The target was a bacterial MaoC-like domain-containing protein.

Target sequence: MKTGDEIPSRSFRMTQEIINAWAEVSTDFNPLHVDLEFAQASPFGGTIAHGHIAVSWLSEMLHAFFGRQWLEGGRLFEVKFIAPIKPGDEIIVAGKVTAVEGGRAFCEVWVEKADGQKCVAGKAECRVSD

Starting nanobody, numbered sequentially along the chain: QVQLQESGGGLVQAGGSLRLSCAAAGRTLGGRSVGWFRQAPGKEREFVGTMELHDFYTYYADSVKGRFIISRDNAKNTVYLQMNSLKPEDTAVYYCAAWWGRGRRGTSEPYWGQGTQVTVSS

In silico complex, binder last:
């Protein structure tokens, strides 16, 4: 692993079913996510995904990339939520290694729509010994 | 038992500012979504804004965007609504809400506060 390495990207489709499942697990039933009638009357014109779903997708990508080391002490931090993700959006979760030093890798990571619109940005670090 | 209590309402001149508080008792808000809603006389309760896990995930109604700011102090188990550049049409009872527990099949039932009156004079 070296500076400039791309983290293997992952593609997802946001769906209302995913949003509803997240609401069940998280117990976050804010009507903007799960009540279509309420959300249609809102400024968003429809339901929007919980921001944490995108964070969970970043964590999944990072876990796949770093393996056990991610679970033992990986950090995802400085997360910025830039734009909402809606049912039907095609999403790319990606990142790159920006530095490797002291047995640790440092990364930029992001979530974007297929058309390139950034939705989430963040930083990660993880031990990479061996 | 979760109890939410709003405070900080009152009478304010147009163009003025007011800060509402919503303190939770009986259960920590933690990383739960919280929201602010309002209801003017004779109207349905309307969305004002919401904050999910932390300050980065806030959404606002267009009518208040840029004027209202939601914030949270987890150590005090309290959510705030900073209302700036107030207008007479902002006059309403303001409610905080927190989502705790499961809604049924895509619906949700928040815990509501009792409300606090905000009156903006022209």
């Amino acid at each position: 692993m070296k500076t400039g390495d791309e983290i293997p990207s992952r593609s997802f489709r946001m769906t209302q079913e995913i949003i509803n499942a997240w609401a069940e697990v998280s117990t976050d039933f804010n009507p903007l996510h799960v009540d279509l009638e309420f959300a249609q009357a809102s400024p968003f014109g429809g339901t929007i995904a919980h921001g944490h779903i995108a964070v969970s997708w970043l964590s999944e990508m990072l876990h796949a990339f770093f393996g056990r080391q991610w679970l033992e002490g990986g950090r995802l931090f400085e997360v910025k939520f830039i734009a909402p993700i809606k049912p039907g959006d095609e999403i790319i979760v990606a990142g790159k290694v920006t530095a490797v030093e002291g047995g640790r890798a440092f990364c930029e990571v992001w979530v974007e729509k297929a058309d390139g619109q950034k939705c989430v940005a963040g930083k990660a670090e993880c031990r990479v010994s061996d | 038992q979760v109890q939410l209590q709003e405070s900080g309402g009152g009478l304010v001149q147009a163009g003025g500012s007011l800060r509402l508080s919503c303190a939770a008792a009986g259960r920590t808000l933690g990383g739960r979504s919280v929201g602010w809603f309002r209801q003017a006389p004779g109207k349905e309760r309307e969305f004002v804004g919401t904050m999910e896990l932390h300050d980065f995930y806030t959404y606002y109604a267009d009518s208040v965007k840029g004027r209202f700011i939601i914030s949270r102090d987890n150590a005090k188990n309290t959510v705030y609504l900073q209302m700036n550049s107030l207008k007479p049409e902002d006059t309403a009872v303001y409610y905080c809400a927190a989502w705790w527990g499961r809604g049924r099949r895509g619906t949700s039932e928040p815990y509501w506060g009792q409300g606090t009156q905000v009156t903006v004079s022209s």

All structures and outcomes described here came from structure prediction, and none was measured in the laboratory.

## Variant 1: positions 33, 52 and 99

S33R+E52R+W99L ranked worse than the starting design. Originally, binder S33 in CDR1 donated a hydrogen bond to target D28, and W99 in CDR3 lay against target N30 and P31. Binder E52 in CDR2 rested on target H50 and hydrogen-bonded to target H33 and the G51 backbone. The variant could not be placed reliably. Two long, positive side chains may have crowded this polar site, but no single mutation could be blamed.

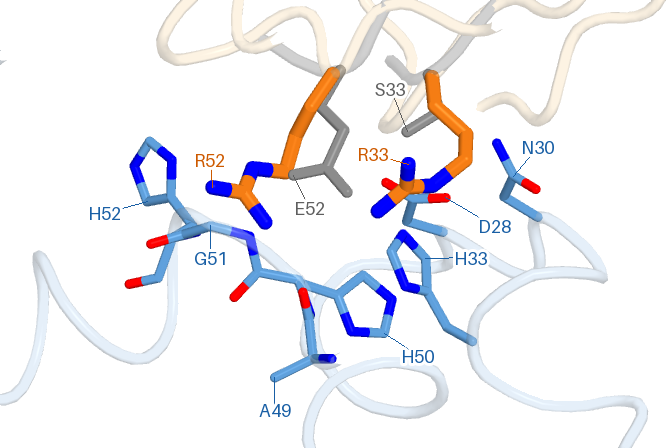
E52R and S33R laid onto the earlier pose near target D28, N30, H33 and H50, with old side chains in gray, new ones in orange and target residues in blue. Throughout, dashed lines are the polar contacts of just the one model drawn; the text follows the consensus of the predictions, so the two can differ.

## Variant 2: position 59

Predicted binding was reduced by Y59S. The CDR2 tyrosine had covered a hydrophobic patch formed by target F44, I48 and F81, and with serine the binding mode became uncertain. Serine retains a hydroxyl but lacks the ring, which suggested that the patch needed a large nonpolar surface.

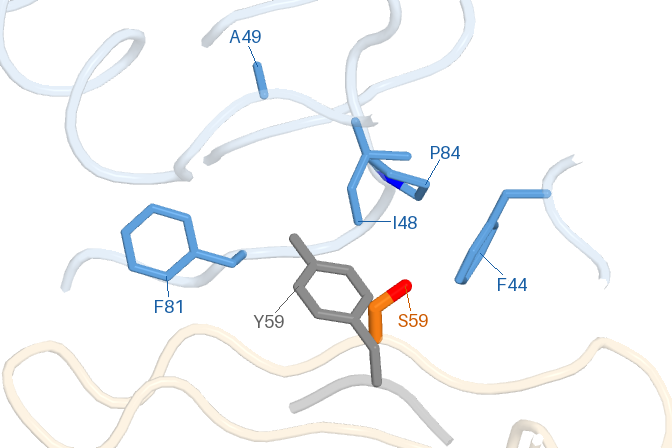
Y59S beside target F44, I48 and F81.

## Variant 3: positions 52, 108 and 109

With E52D+S108G+E109F, computed binding went up, and this variant became the working design. The shorter D52 kept the hydrogen bond to target H33, added one to N30, and sat against H33 and D28 despite sharing the latter's negative charge. It gave up the glutamate's contacts with target H50 and G51.

In CDR3, G108 exchanged the serine's contacts with target F29 for a backbone hydrogen bond to target D35, which binder T107 now also reached. E109 had lacked a consistent partner, whereas F109 settled against target P31 and F38, both well suited to an aromatic ring. These gains apparently outweighed the loss of binder R32's hydrogen bond to target T27 and of W99's contact with N30, although the three mutations could not be credited separately.

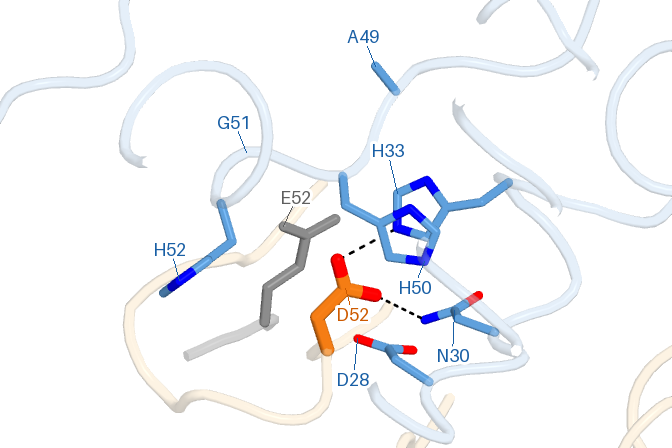
E52D among target D28, N30, H33, H50 and G51.

## Variant 4: positions 52, 53 and 109

D52G+L53W+F109Y ranked far worse than the working design and yielded no dependable complex. Glycine removed the carboxylate that had bonded to target N30 and H33. Tryptophan added bulk where binder L53 had leaned on target D28 and bonded to it through the backbone, while tyrosine brought a hydroxyl to the nonpolar contact with P31 and F38. Any of these could have contributed.

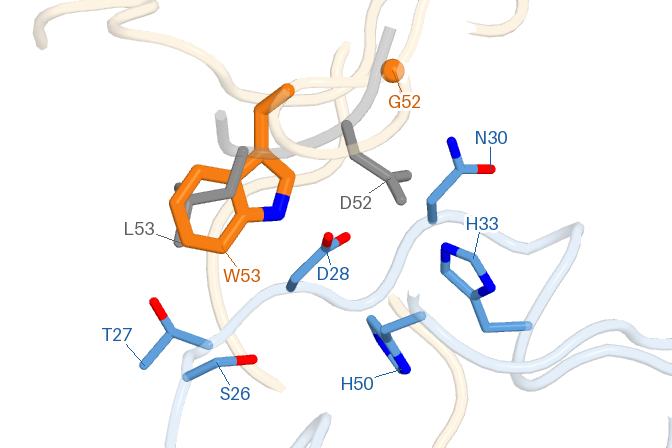
D52G and L53W near target T27, D28, N30 and H33.

## Variant 5: position 101

The predicted effect of G101S was negative. The CDR3 glycine had only grazed target F29, and serine made fuller contact with it. However, binder T107 and G108 lost their backbone hydrogen bonds to target D35, and F109 left P31. A side chain here probably altered the loop's shape at a cost greater than the local gain.

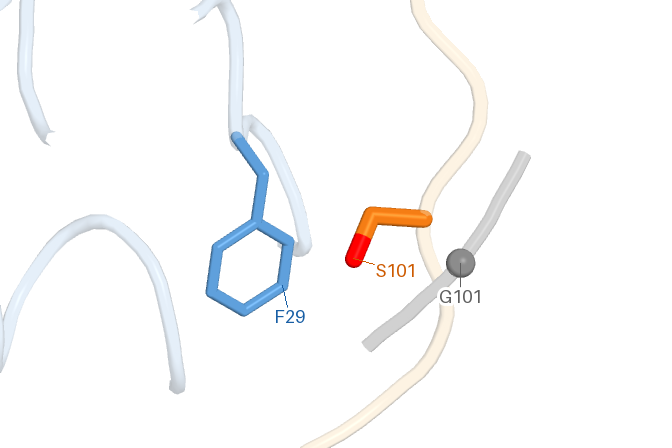
G101S next to target F29.

## Variant 6: positions 59, 103 and 105

Computed binding went down sharply with Y59A+G103M+R105Y. In the working design, binder Y59 contacted target L32, H33, F44 and I48, while in CDR3, G103 merely brushed target F29 and R105 had no stable partner. No reliable arrangement emerged for the variant. Removal of the tyrosine ring was a plausible cause, given the Y59S result, but the CDR3 mutations may have added to the loss.

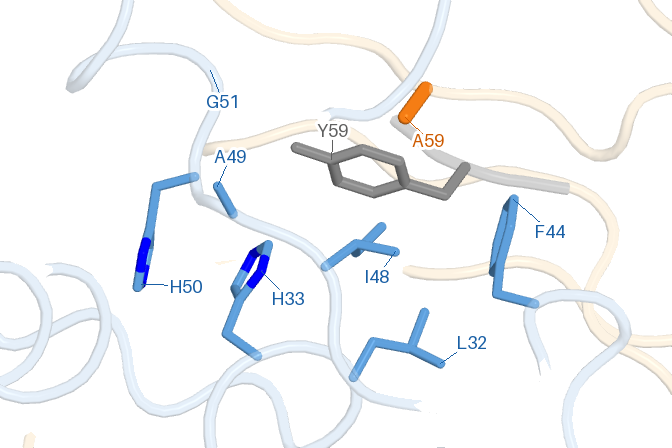
Y59A beside target L32, H33, F44 and I48.

## Variant 7: position 59

Y59D greatly reduced predicted binding and left the nanobody's placement unresolved. Aspartate offered a small, charged group to the largely nonpolar surface of target L32, H33, F44 and I48. Like serine and alanine, it could presumably not fill the space the ring had occupied, and burying its charge would have been an additional cost.

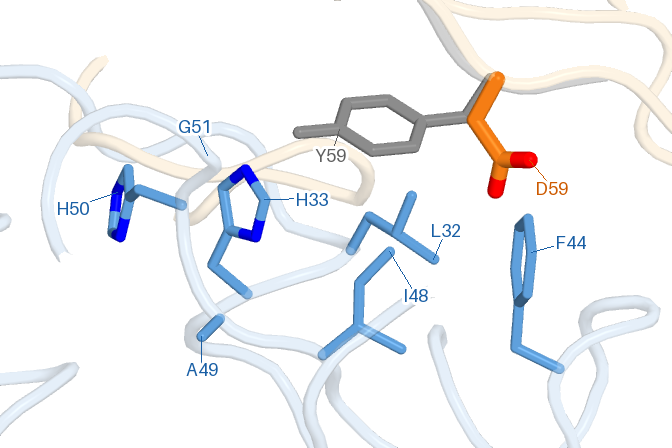
Y59D laid onto the earlier pose near target L32, H33, F44 and I48.

## Variant 8: position 52

D52N had a strongly negative predicted effect. Asparagine is almost the same size as aspartate and removes the like-charge pairing with target D28, yet the modelled complex was no longer well defined. The bonds to target N30 and H33 may have required a carboxylate, whose oxygens both accept hydrogen bonds, whereas an amide turns one acceptor into a donor.

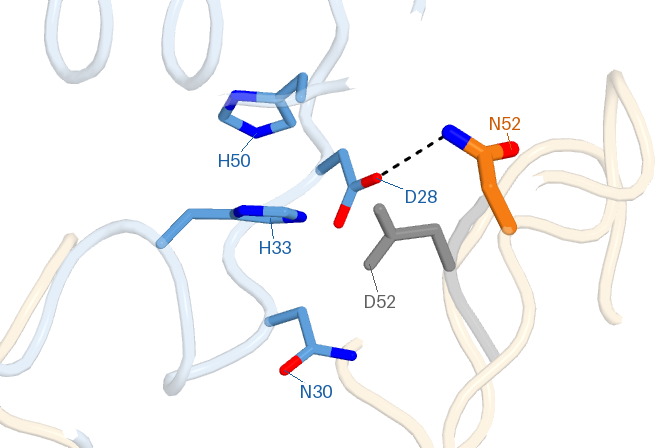
D52N among target D28, N30, H33 and H50.

## Variant 9: positions 50, 101 and 103

The combination T50H+G101M+G103W ranked far worse. Binder T50 in CDR2 had hydrogen-bonded to target N30, and both glycines had lain at the edge of target F29. With larger residues at all three positions, no credible binding mode was found. Crowding or lost loop flexibility could explain this, though the individual effects remained unknown.

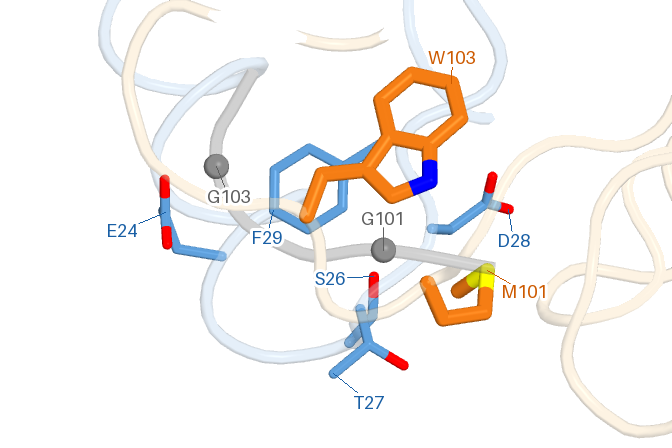
G103W and G101M laid onto the earlier pose near target E24, D28 and F29.

## Variant 10: position 101

Computed binding went down with G101A. Alanine touched target F29 as lightly as glycine had, but the nanobody shifted. Binder R32 regained its hydrogen bond to target T27, while D52 lost its contacts with target D28 and N30, and T107 its bond to D35. Since both serine and a lone methyl group disturbed contacts elsewhere, the loop seemed to need glycine here.

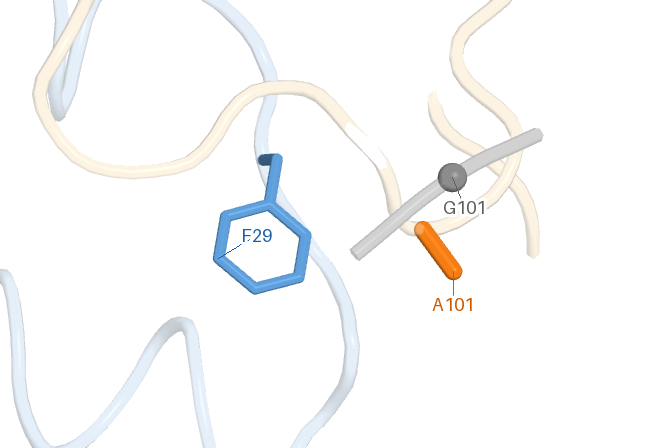
G101A next to target F29.

## Variant 11: position 56

F56M ranked worse than the working design. Both phenylalanine and methionine made only marginal contact with target F81, but in the variant binder D52 no longer rested on target D28 or bonded to N30. The cost may have been indirect, through the shape of CDR2, as the contacts at position 56 did not explain it.

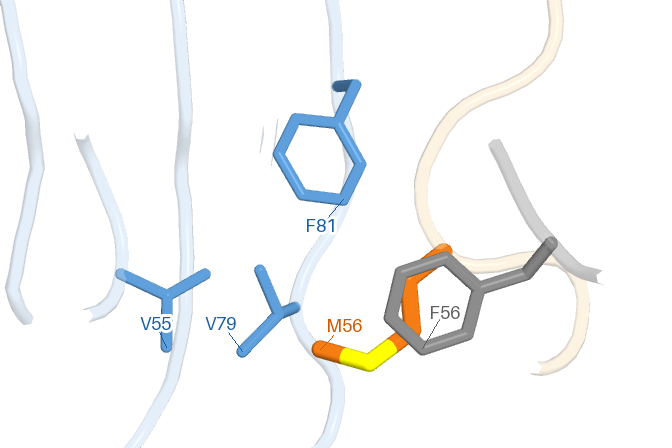
F56M near target V55, V79 and F81.

## Variant 12: position 99

Predicted binding was improved by W99H, which was carried into the working design. Tryptophan had by then rested only against target F29, whereas histidine contacted both F29 and P31. The smaller ring probably fitted this stretch of the target loop more closely while still presenting a flat face.

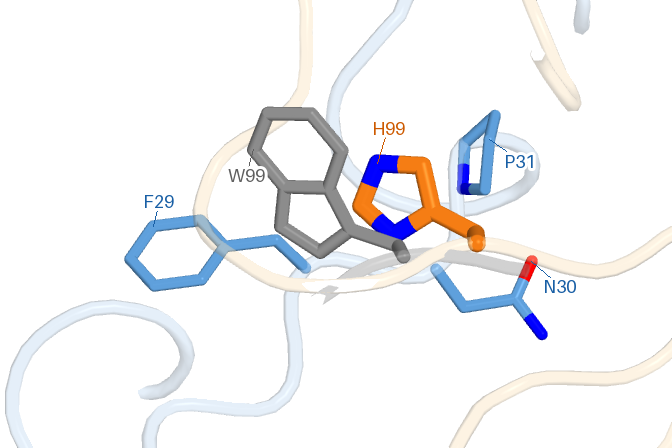
W99H beside target F29, N30 and P31.

## Variant 13: position 56

F56E left predicted binding essentially unchanged and was not retained. The slight contact with target F81 disappeared, as did a hydrogen bond from binder Y57 to target H52, so neither appeared essential. Why glutamate was tolerated when methionine had not been was unclear, although the two were tested in different working designs.

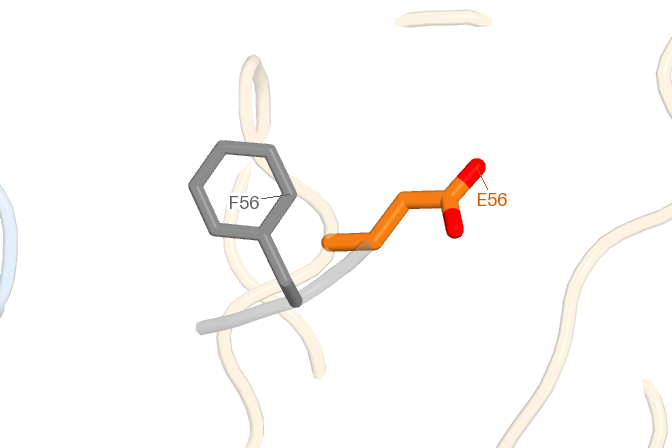
F56E, with no target residue close enough to be drawn.

## Variant 14: position 103

G103N had a positive predicted effect and joined the working design. The glycine no longer had a persistent target contact, and asparagine only skimmed target F29 and V34, while the bond from binder Y57 to target H52 was lost. These small changes did not account for the gain, which may instead have reflected the conformation of CDR3.

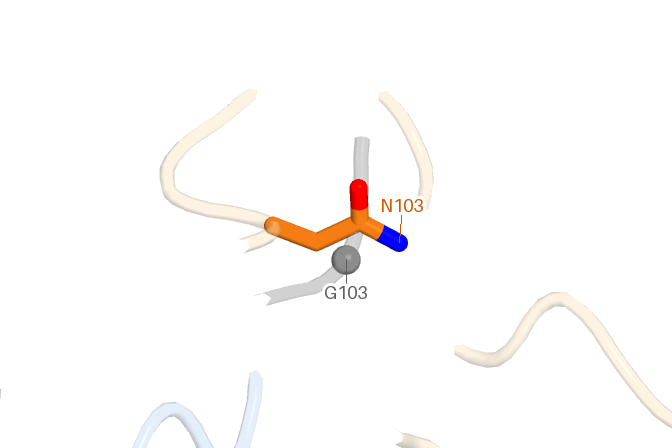
G103N, with no target residue near enough to be shown.

## Variant 15: positions 57, 102 and 109

With Y57K+R102Y+F109K, computed binding went down steeply, and the complex could not be modelled with confidence. Binder Y57 had lain across target G51, H52, V55 and F81, and F109 against P31 and F38, so the lysines put charges on largely nonpolar surfaces. R102 had contacted target F29 and formed a salt bridge with E24, which tyrosine cannot do. Their separate contributions could not be distinguished.

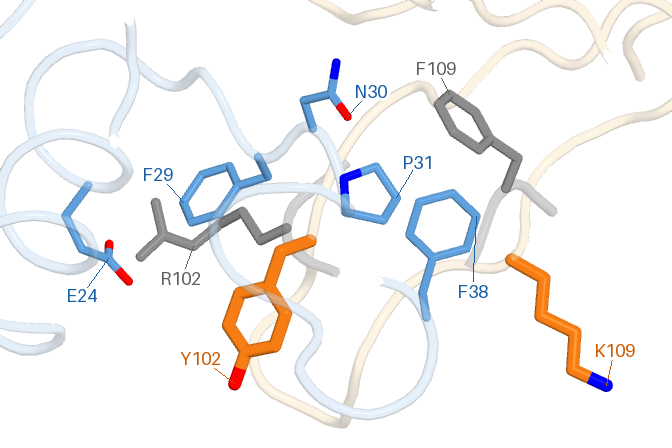
R102Y and F109K laid onto the earlier pose near target E24, F29, P31 and F38.

## Variant 16: position 57

Y57F ranked worse. Phenylalanine preserved the CDR2 ring's contacts with target G51, H52 and F81 but no longer reached V55. Because the hydrogen bond to target H52 was already absent from the working design, the hydroxyl may have mattered mainly for the extra reach it provided.

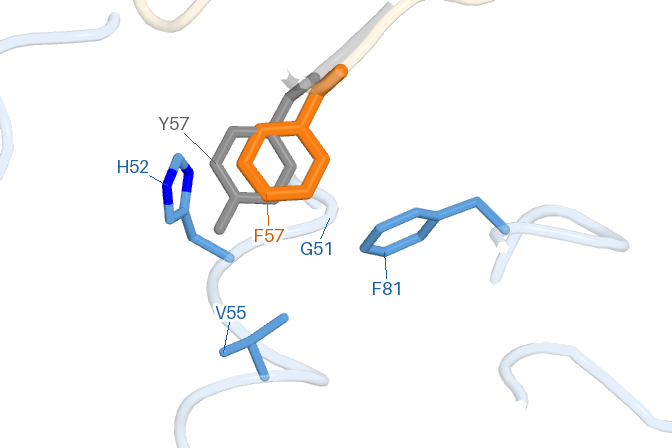
Y57F among target G51, H52, V55 and F81.

## The resulting interface

The best design carried E52D+W99H+G103N+S108G+E109F. It ranked far better than the starting nanobody, and its interface was predicted with confidence.

Final sequence: QVQLQESGGGLVQAGGSLRLSCAAAGRTLGGRSVGWFRQAPGKEREFVGTMDLHDFYTYYADSVKGRFIISRDNAKNTVYLQMNSLKPEDTAVYYCAAHWGRNRRGTGFPYWGQGTQVTVSS

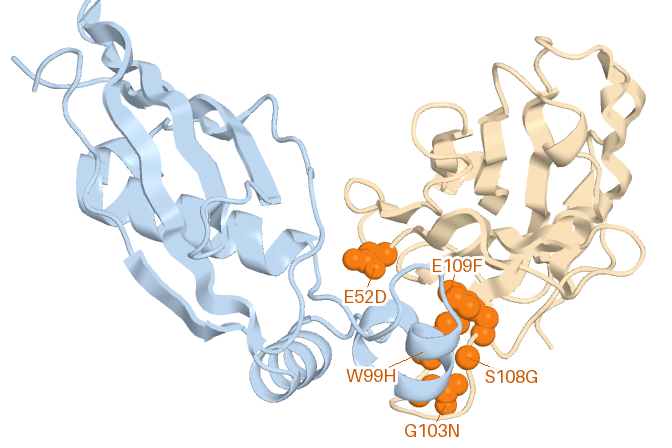
The whole final complex, with the target in pale blue, the binder in pale orange and the side chains that differ from the start as orange spheres.

The predictions favored aromatic residues over the target's nonpolar surfaces: binder Y59 on L32, F44 and I48, Y57 on V55 and F81, and F109 on P31 and F38, supported by framework F37 and F47 around target F38 and P43. The target's polar residues were best served by a carboxylate at binder position 52 for N30 and H33, with T50 also bonding to N30 and R102 pairing with E24. In CDR3, the preferred arrangement had a compact histidine at 99 against target F29 and P31, glycine at 101, asparagine at 103, and the backbone of residues 106 to 108 bonded to target D35. On the single-mutation evidence, the predictions argued against small or charged residues at binder position 59, an amide at 52, a side chain at 101, methionine at 56 and removal of the hydroxyl at 57.